# Mutating a nanobody against an Oscillospiraceae Rrf2 family regulator

The target was an Rrf2 family transcriptional regulator from Oscillospiraceae.

Target sequence: MRISAKGRYAIAALLRMAQAGSDTIVNVTRLSADLGISHIYLEQVFSLLKRSQLVVSIKGAQGGYRLSCRPEQIRVLDILRATDSALFERPGKTLGPDAQDAEAALDLVAARLQKAVEEVLAGITLVDLQEEAARSQGNYMFFI

Starting nanobody, numbered sequentially rather than by an antibody scheme: EVQLVESGGGLVQAGGSLRLSCVASGITLSDSLNAWYRQPPGNERDWVATIYKGSALYADSVKGRFTVSRDNAKNTLYLQMNSLEPEDTATYYCWDRDAQIWGQGTLVTVSS

In silico complex, binder last:
């Protein structure tokens, strides 16, 4: 199971925005340098996040993006729906019209898998990711 | 059927007030994050306010003038708009995150 590159970059970008504060405008050029992600690719990621109502664009020379809700209100489910919509789409019919009973059985498997994935991702918030990042830094500092 | 229905829009003079309502059916608003957006004529849809479990965020352009609230018993989202300006003229939409749905919108026209 794989999260796309855009999914991974979206999570990283939103983590940085949450660390900066929910009211803070984050400059894409500065974020690009911090994360080591090309400016053009990061703009594509933010376009997806904006369309999914996770961020608000701020125009002008002092512009960038900011969060549209608090980090504890942003679920990993919301982020991946924006960047990895294929994970949440039902496959098209795979069998012929005379195999509707088998197609119904396949739909049961797909529905249960999709529900399980959605439940897991809805249980992880951007705050949970902030805490994990802080825990990783604490472990590193303890080791040194 | 799952739907959101906005109401309360209309024509109001600058400096006036309006209260918008968004009634949900087929879903429970209190389980989800809800938001108000607006689309000025000829422009893209802009974020106005977000509410989740009594915590609210506002666009800078409406802070101090608009208040988002929710009545969970009536399953209704509200937007109280005070000190209205001509720039607030737009179609206002409510949105529910868990259902991923929009209302059909209610038009607010602020005249000078």
């Amino acid at each position: 199971m794989r999260i796309s590159a855009k999914g991974r970059y979206a999570i990283a970008a939103l983590l940085r925005m949450a660390q900066a504060g929910s009211d803070t405008i984050v400059n894409v050029t500065r974020l690009s340098a911090d994360l080591g992600i090309s400016h053009i690719y990061l703009e594509q990621v933010f376009s997806l996040l904006k369309r999914s109502q996770l961020v608000v664009s701020i125009k002008g020379a002092q512009g960038g993006y900011r969060l549209s809700c608090r980090p504890e209100q942003i679920r990993v489910l919301d982020i991946l729906r924006a960047t990895d919509s294929a994970l949440f789409e039902r496959p098209g019919k795979t069998l012929g019209p005379d195999a509707q009973d088998a197609e119904a059985a396949l739909d049961l498997v797909a529905a249960r898998l999709q529900k399980a994935v959605e439940e897991v991702l809805a249980g992880i918030t951007l705050v949970d990711l902030q805490e994990e990042a802080a825990r990783s830094q604490g472990n590193y500092m303890f080791f040194i | 059927e799952v739907q959101l229905v906005e109401s309360g829009g209309g024509l109001v003079q600058a400096g006036g007030s309006l209260r918008l309502s968004c009634v949900a059916s087929g879903i429970t608003l209190s389980d989800s994050l809800n938001a108000w957006y607006r689309q000025p004529p000829g422009n893209e849809r802009d974020w106005v306010a977000t509410i989740y479990k009594g915590s609210a965020l506002y666009a800078d352009s409406v802070k101090g003038r608009f208040t988002v609230s929710r009545d969970n018993a009536k399953n209704t989202l509200y937007l109280q708009m005070n000190s209205l300006e001509p720039e607030d003229t737009a179609t206002y939409y409510c949105w529910d995150r868990d259902a991923q749905i929009w209302g059909q919108g209610t038009l607010v026209t602020v005249s000078s």

All structures here were predicted, and every verdict on binding came from scoring their interfaces, not from measurement.

## Round 1

Three mutations went into the nanobody's CDR2: tyrosine 52 to glutamine, serine 55 to phenylalanine and tyrosine 58 to lysine. Predicted affinity fell relative to the starting design, which served as the reference. Neither molecule could be placed reliably on the target, so no particular contact could account for the loss.

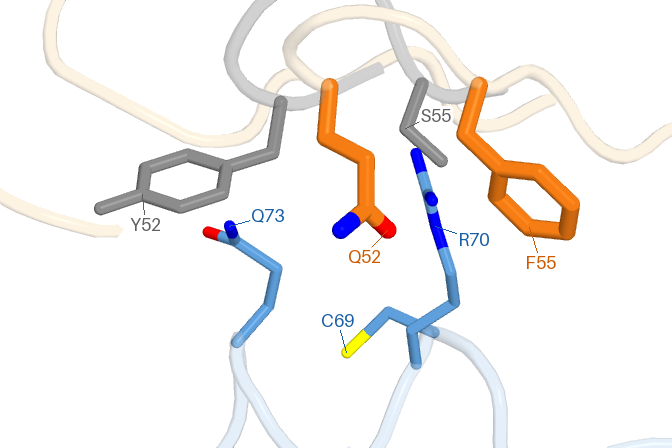
Tyrosine 52 to glutamine and serine 55 to phenylalanine, with old side chains in gray, new ones in orange, and target Cys69, Arg70 and Gln73 in blue. In every panel, a dashed line is a polar contact in that particular model; the text goes by what most predictions agree on, which may be fewer bonds.

## Round 2

Mutating alanine 56 to proline in CDR2 left predicted affinity about level, and the mutation was not kept. Proline restricts the backbone and can stiffen a loop, but alone it did not give the nanobody a well-defined position on the target.

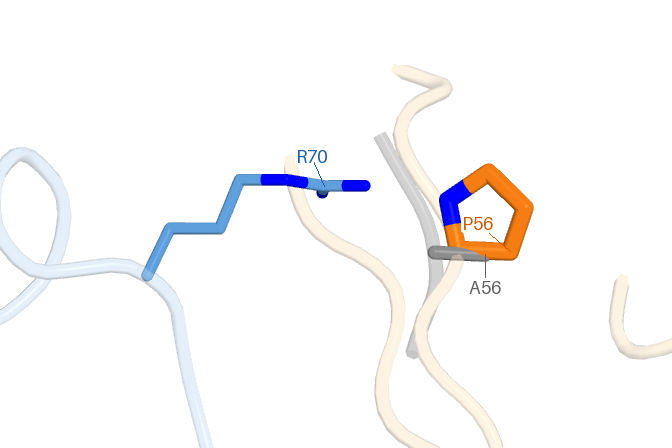
Alanine 56 to proline, shown with target Arg70.

## Round 3

This round combined tyrosine 52 to proline and serine 55 to asparagine in CDR2 with arginine 97 to glutamine in CDR3. The variant was inferior to the reference by the score. It gave up both an aromatic ring and a positive charge, but with its placement uncertain, the cause stayed open.

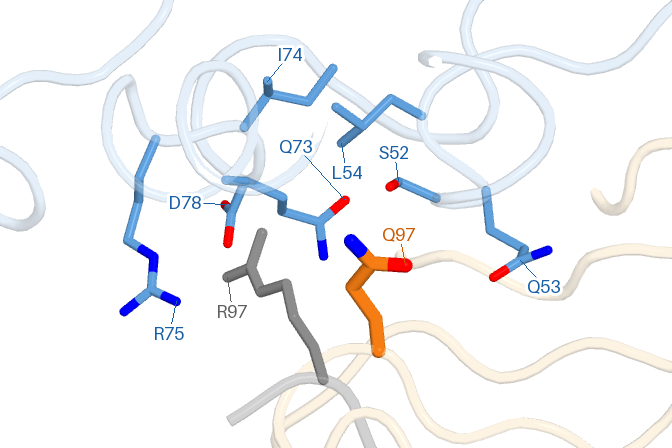
Arginine 97 to glutamine, with target residues including Gln53, Gln73, Arg75 and Asp78.

## Round 4

Tyrosine 52 to threonine, paired with arginine 97 to aspartate, brought a predicted loss. The pair shrank a CDR2 side chain and reversed a CDR3 charge. No dependable binding mode emerged to show which mattered.

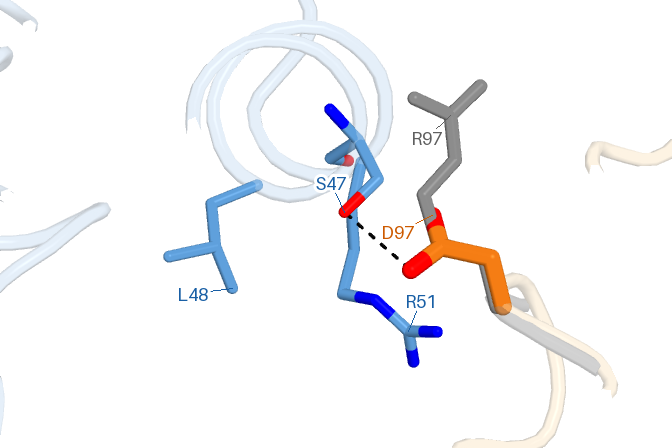
Arginine 97 to aspartate, with the old binder overlaid on the new pose beside target Ser47, Leu48 and Arg51.

## Round 5

Arginine 97 to glutamine was tested alone, and predicted affinity fell. Glutamine is polar like arginine but shorter and uncharged, so the result suggested that charge or reach was useful at this CDR3 position. The models were too uncertain to identify a partner on the target.

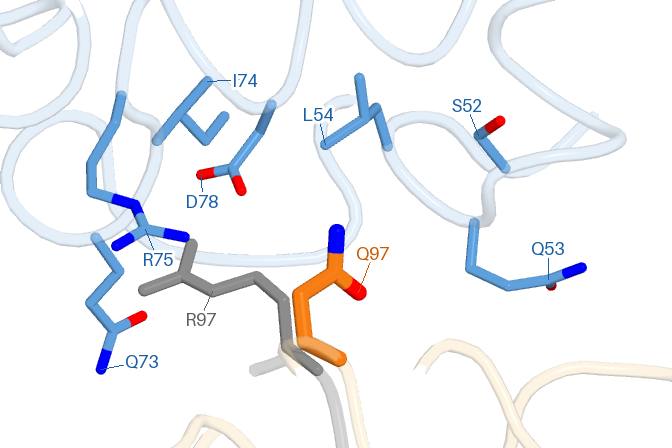
Arginine 97 to glutamine, shown with target Gln53, Gln73, Arg75, Asp78 and their neighbors.

## Round 6

With tyrosine 58 to lysine and arginine 97 to lysine, the nanobody was inferior by the score, and the starting design remained the reference. Lysine preserved the positive charge at position 97. Because it arrived with a second mutation, in a complex that was still poorly defined, the round could not show whether lysine was an adequate substitute.

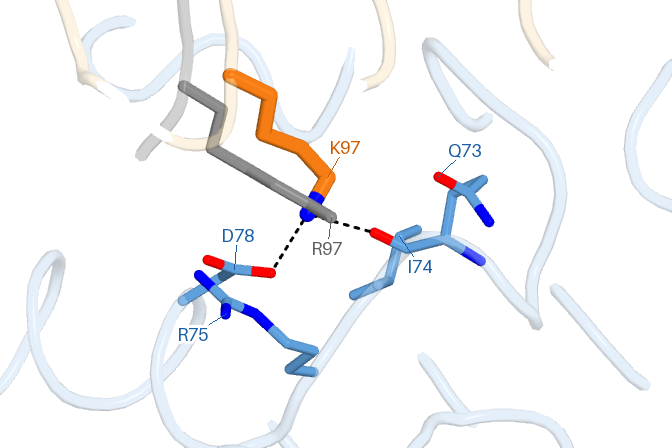
Arginine 97 to lysine, with target Gln73, Ile74, Arg75 and Asp78.

## Round 7

Asparagine 34 to methionine in CDR1 was combined with alanine 56 to proline and leucine 57 to tyrosine in CDR2. Predicted affinity rose sharply, and all three were carried forward in the new reference.

The nanobody now took up a defined position. Its Tyr57 lay against target Ser22, Ser68, Cys69 and Arg70, and formed hydrogen bonds to target Asp23, Arg66 and the backbone of Ser22. The backbone of binder Pro56 hydrogen-bonded to target Arg70, while binder Met34 had no consistent contact with the target.

Tyrosine plausibly suited this polar patch because it offers a flat ring for packing plus a hydroxyl that leucine lacks. Proline alone had changed little in round 2, which made Tyr57 an attractive explanation, but an indirect effect of Met34 or cooperation among the three could not be excluded.

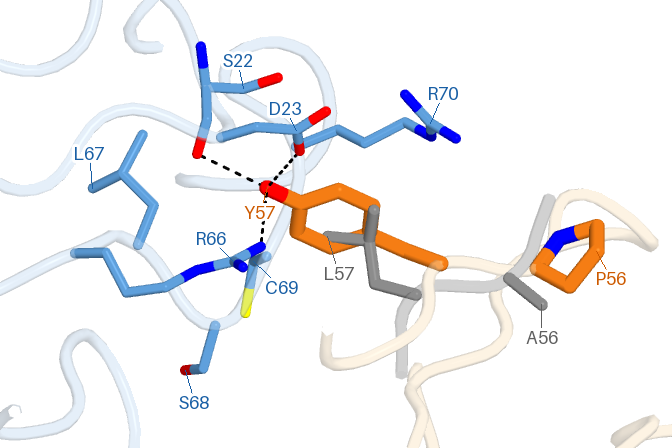
Leucine 57 to tyrosine and alanine 56 to proline, with target Ser22, Asp23 and Arg66 through Arg70.

## Round 8

Alanine 59 to leucine in CDR2 and tryptophan 95 to leucine in CDR3 produced a large predicted loss. In the reference, binder Trp95 rested against target Gln53, whereas Ala59 had no regular partner. The variant no longer settled into a clear binding mode. Leucine may have been a poor replacement for the broad indole surface, although added bulk at position 59 could also have disturbed the nanobody.

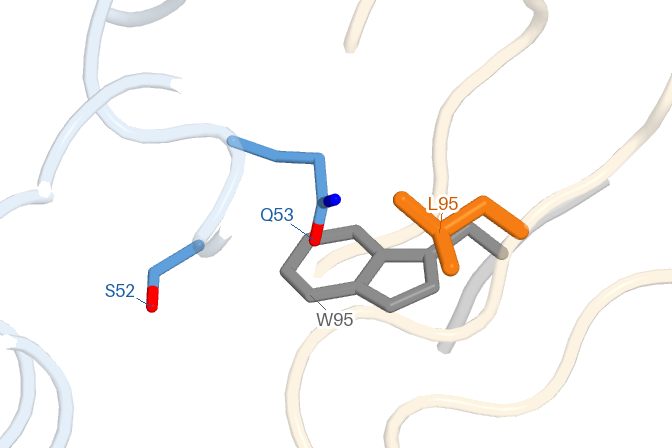
Tryptophan 95 to leucine, with target Ser52 and Gln53.

## Round 9

The mutations were threonine 50 to histidine and serine 55 to tyrosine in CDR2, plus arginine 97 to glycine in CDR3. Predicted affinity fell steeply.

In the reference, binder Arg97 formed a salt bridge with target Asp78 and a hydrogen bond to the backbone of target Gln73, despite the like charge of target Arg75 nearby. Binder Thr50 hydrogen-bonded to the backbone of target Ser68, and binder Ser55 only grazed target Gln73. The variant could not be positioned with confidence. Glycine has no side chain to reach Asp78, and the two larger CDR2 residues may have crowded the interface, so any of the three could have contributed.

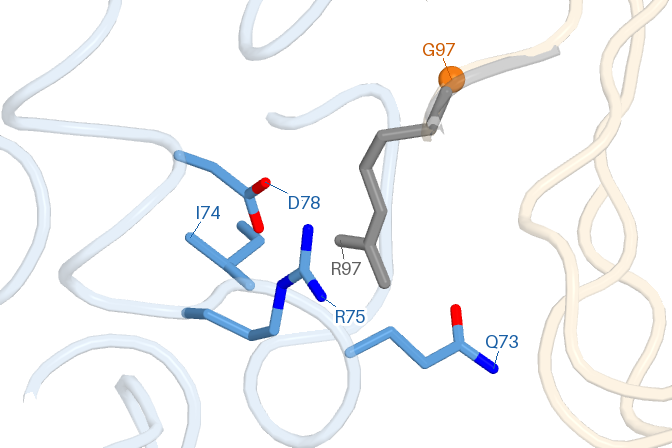
Arginine 97 to glycine, with the variant overlaid on the earlier pose beside target Gln73, Ile74, Arg75 and Asp78.

## Round 10

Tyrosine 57 to arginine, tyrosine 58 to serine and arginine 97 to glutamate together made a design inferior to the reference by the score.

The nanobody adopted a different pose. Its Arg57 left the tyrosine's patch to lie against target Gln53 and Leu54, hydrogen-bond to the Gln73 backbone and form a salt bridge with Asp78. Binder Glu97 paired with target Lys50, contacted target Val56 and hydrogen-bonded to target Ser57. Binder position 58 lost its faint contact with target Arg66. Both new charges thus found partners, yet the new arrangement apparently did not make up for the one it replaced.

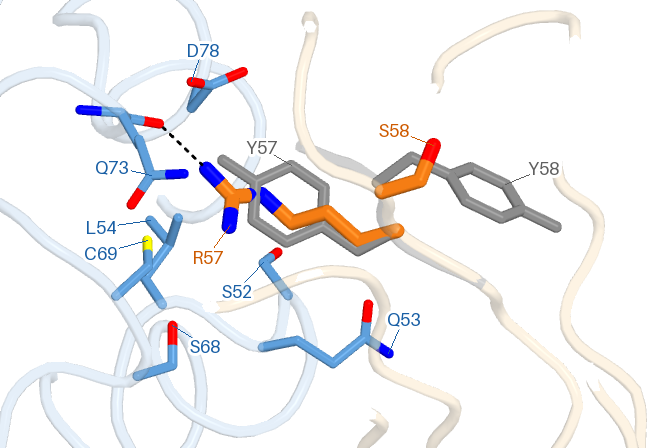
Tyrosine 57 to arginine and tyrosine 58 to serine, with the old binder overlaid on the new pose and target residues including Gln53, Leu54, Gln73 and Asp78.

## Round 11

Proline 56 to glycine and tyrosine 58 to glutamine led to a large predicted loss. Binder Pro56 had hydrogen-bonded to target Arg70 through its backbone, and Tyr58 had just brushed target Arg66. The variant's placement was unreliable. Glycine can make the same backbone bond, so a looser CDR2 was one possible cause, and the loss of a ring that supported the loop was another.

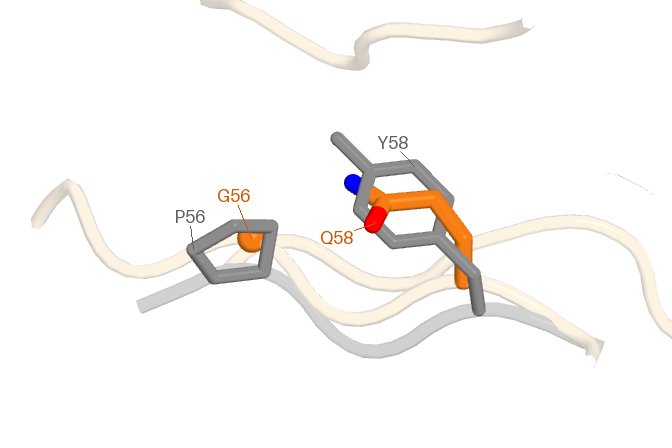
Proline 56 to glycine and tyrosine 58 to glutamine, with no target residue near enough to draw.

## Round 12

Two CDR3 mutations, tryptophan 95 to glycine and arginine 97 to histidine, left the design far inferior by the score. The first removed the ring that lay against target Gln53. The second replaced the partner of target Asp78 with a shorter, mostly neutral side chain. No clear binding mode survived, which was consistent with CDR3 serving as an anchor but did not separate the two positions.

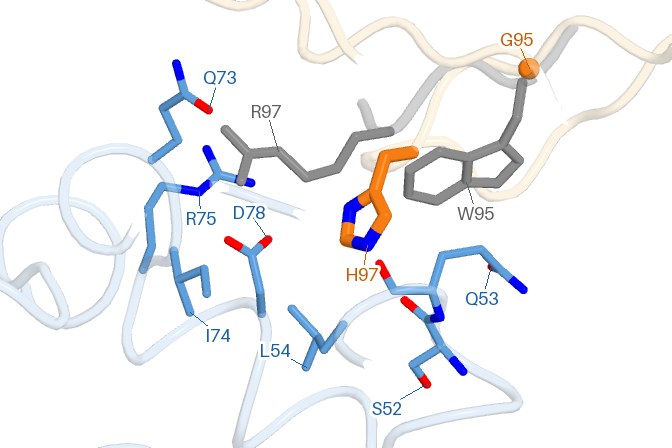
Arginine 97 to histidine and tryptophan 95 to glycine, overlaid on the earlier pose with target residues including Gln53, Gln73, Arg75 and Asp78.

## Round 13

When tyrosine 52 to arginine was paired with tyrosine 58 to phenylalanine, predicted affinity fell a long way. Binder Tyr52 had leaned against target Gln73, and the variant had no trustworthy position. Arginine may have fitted poorly on a surface that already carried target Arg70 and Arg75. The mutation at position 58 removed only a hydroxyl from a marginal contact, but it could not be cleared of blame.

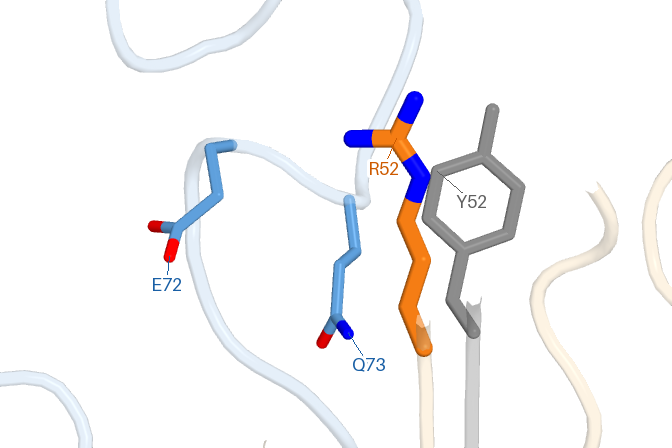
Tyrosine 52 to arginine, with target Glu72 and Gln73.

## Round 14

Aspartate 31 to asparagine in CDR1 and glycine 54 to aspartate in CDR2 gave a predicted gain, and this variant became the reference. Neither position made a persistent contact with the target before or after, so their contacts did not explain the result. Moving a negative charge from CDR1 to CDR2 may have altered longer-range electrostatics or loop shape.

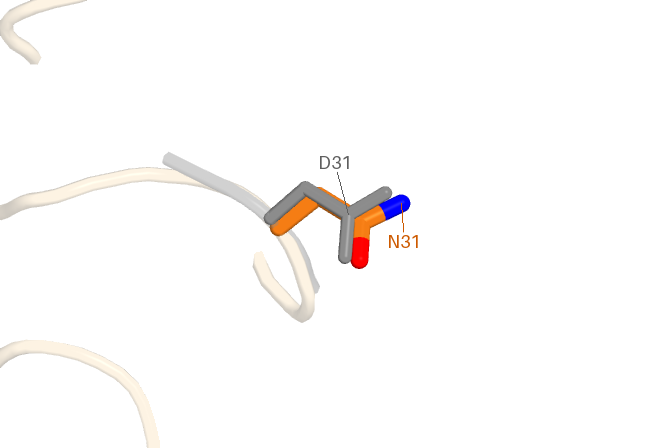
Aspartate 31 to asparagine, with no target residue close enough to appear.

## Round 15

The single mutation tyrosine 57 to tryptophan lowered predicted affinity. Tryptophan occupied the same patch, touching target Ser22, Asp23, Ser68 and Arg70, but tyrosine's hydrogen bonds to Asp23, Arg66 and the Ser22 backbone were gone. With nothing else mutated, this was good evidence that aromatic bulk alone could not match tyrosine, probably because its hydroxyl can both donate and accept hydrogen bonds.

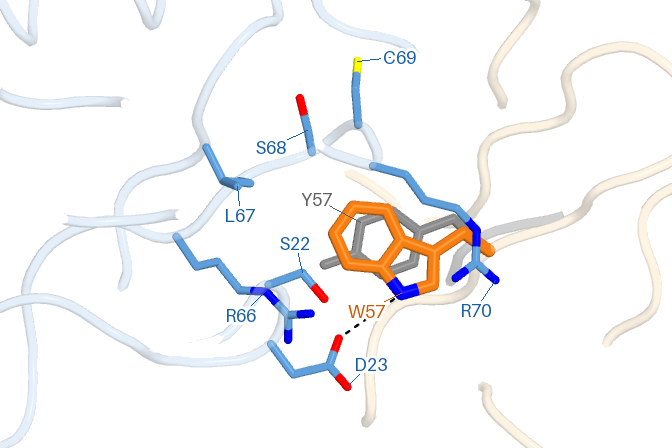
Tyrosine 57 to tryptophan, with target Ser22, Asp23 and Arg66 through Arg70.

## Round 16

Tyrosine 57 to aspartate, arginine 97 to phenylalanine and glutamine 100 to glutamate resulted in a large predicted loss. Aspartate lacked the ring that had covered target Ser68 through Arg70, and phenylalanine could not form a salt bridge with target Asp78. Binder Gln100, in CDR3, had made only glancing contact with target Arg81. The binding mode became uncertain, plausibly because two well-connected side chains were removed at once.

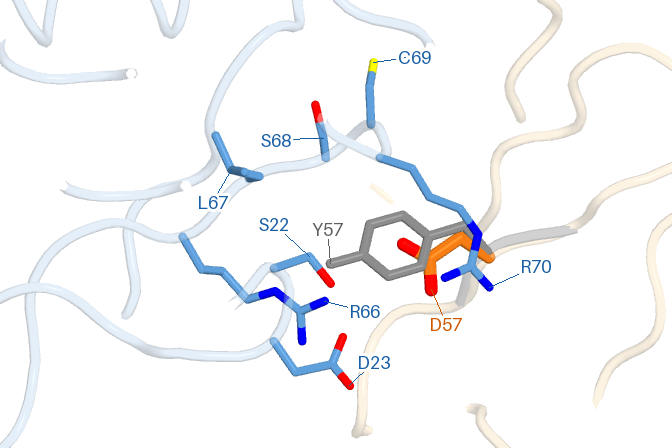
Tyrosine 57 to aspartate, overlaid on the earlier pose with target Ser22, Asp23 and Arg66 through Arg70.

## Round 17

Serine 55 to aspartate, alone in CDR2, was superior by the score and was kept. Serine had only skimmed target Arg70 and Gln73. Aspartate sat against Arg70, formed a salt bridge with it and hydrogen-bonded to Gln73. It also came close to the negative charge of target Glu72, but the new attractions apparently outweighed that repulsion.

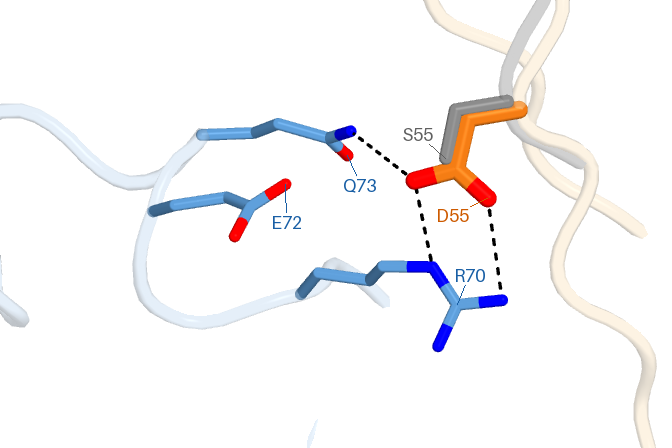
Serine 55 to aspartate, with target Arg70, Glu72 and Gln73.

## The best design and what the target favored

The best design was the one from round 17: EVQLVESGGGLVQAGGSLRLSCVASGITLSNSLMAWYRQPPGNERDWVATIYKDDPYYADSVKGRFTVSRDNAKNTLYLQMNSLEPEDTATYYCWDRDAQIWGQGTLVTVSS

It differed from the start by Asn31, Met34, Asp54, Asp55, Pro56 and Tyr57. Its predicted affinity was far higher, although the modelled interface was only moderately confident.

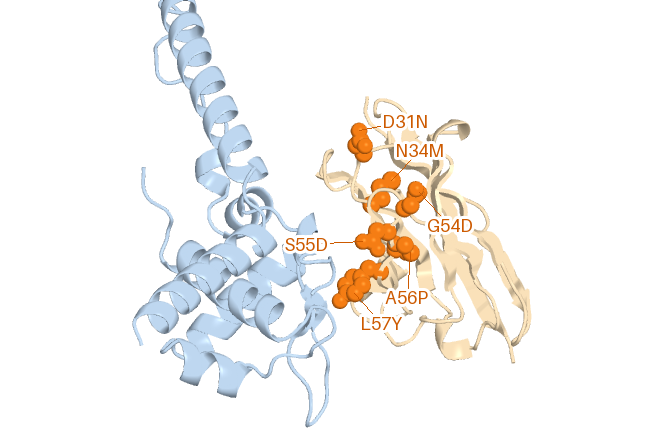
The whole final complex, with the target in pale blue, the binder in pale orange and side chains that differ from the start as orange spheres.

The predictions favored a CDR2 matched to the target's stretch from Arg66 to Gln73. The clearest preferences were tyrosine at binder position 57, combining packing with hydrogen bonds to target Ser22, Asp23 and Arg66, and aspartate at 55, opposite target Arg70. In the same loop, Thr50 bonded to the backbone of target Ser68, Tyr52 lay against target Gln73, and the Pro56 backbone engaged target Arg70. In this pose, those three were only mutated in combinations, so the case for a small polar residue, a ring and a proline, respectively, was less direct.

In CDR3, the predictions favored arginine at 97 to reach target Asp78 and, more tentatively, a large aromatic at 95 against target Gln53. The framework also contributed, though it was never mutated: binder Tyr37 and Trp102 met target Gln53, Trp47 covered target Val56 and Ser68, and binder Glu44 and Asp60 formed salt bridges with target Lys50 and Arg66, respectively.

The predictions argued against trading Tyr57's hydrogen bonds for bulk, replacing Arg97, or rearranging charges in a way that shifted the pose. Every variant that replaced binder Tyr52, Tyr58 or Trp95 also lost predicted affinity, always alongside other mutations, so keeping those rings was the safer choice.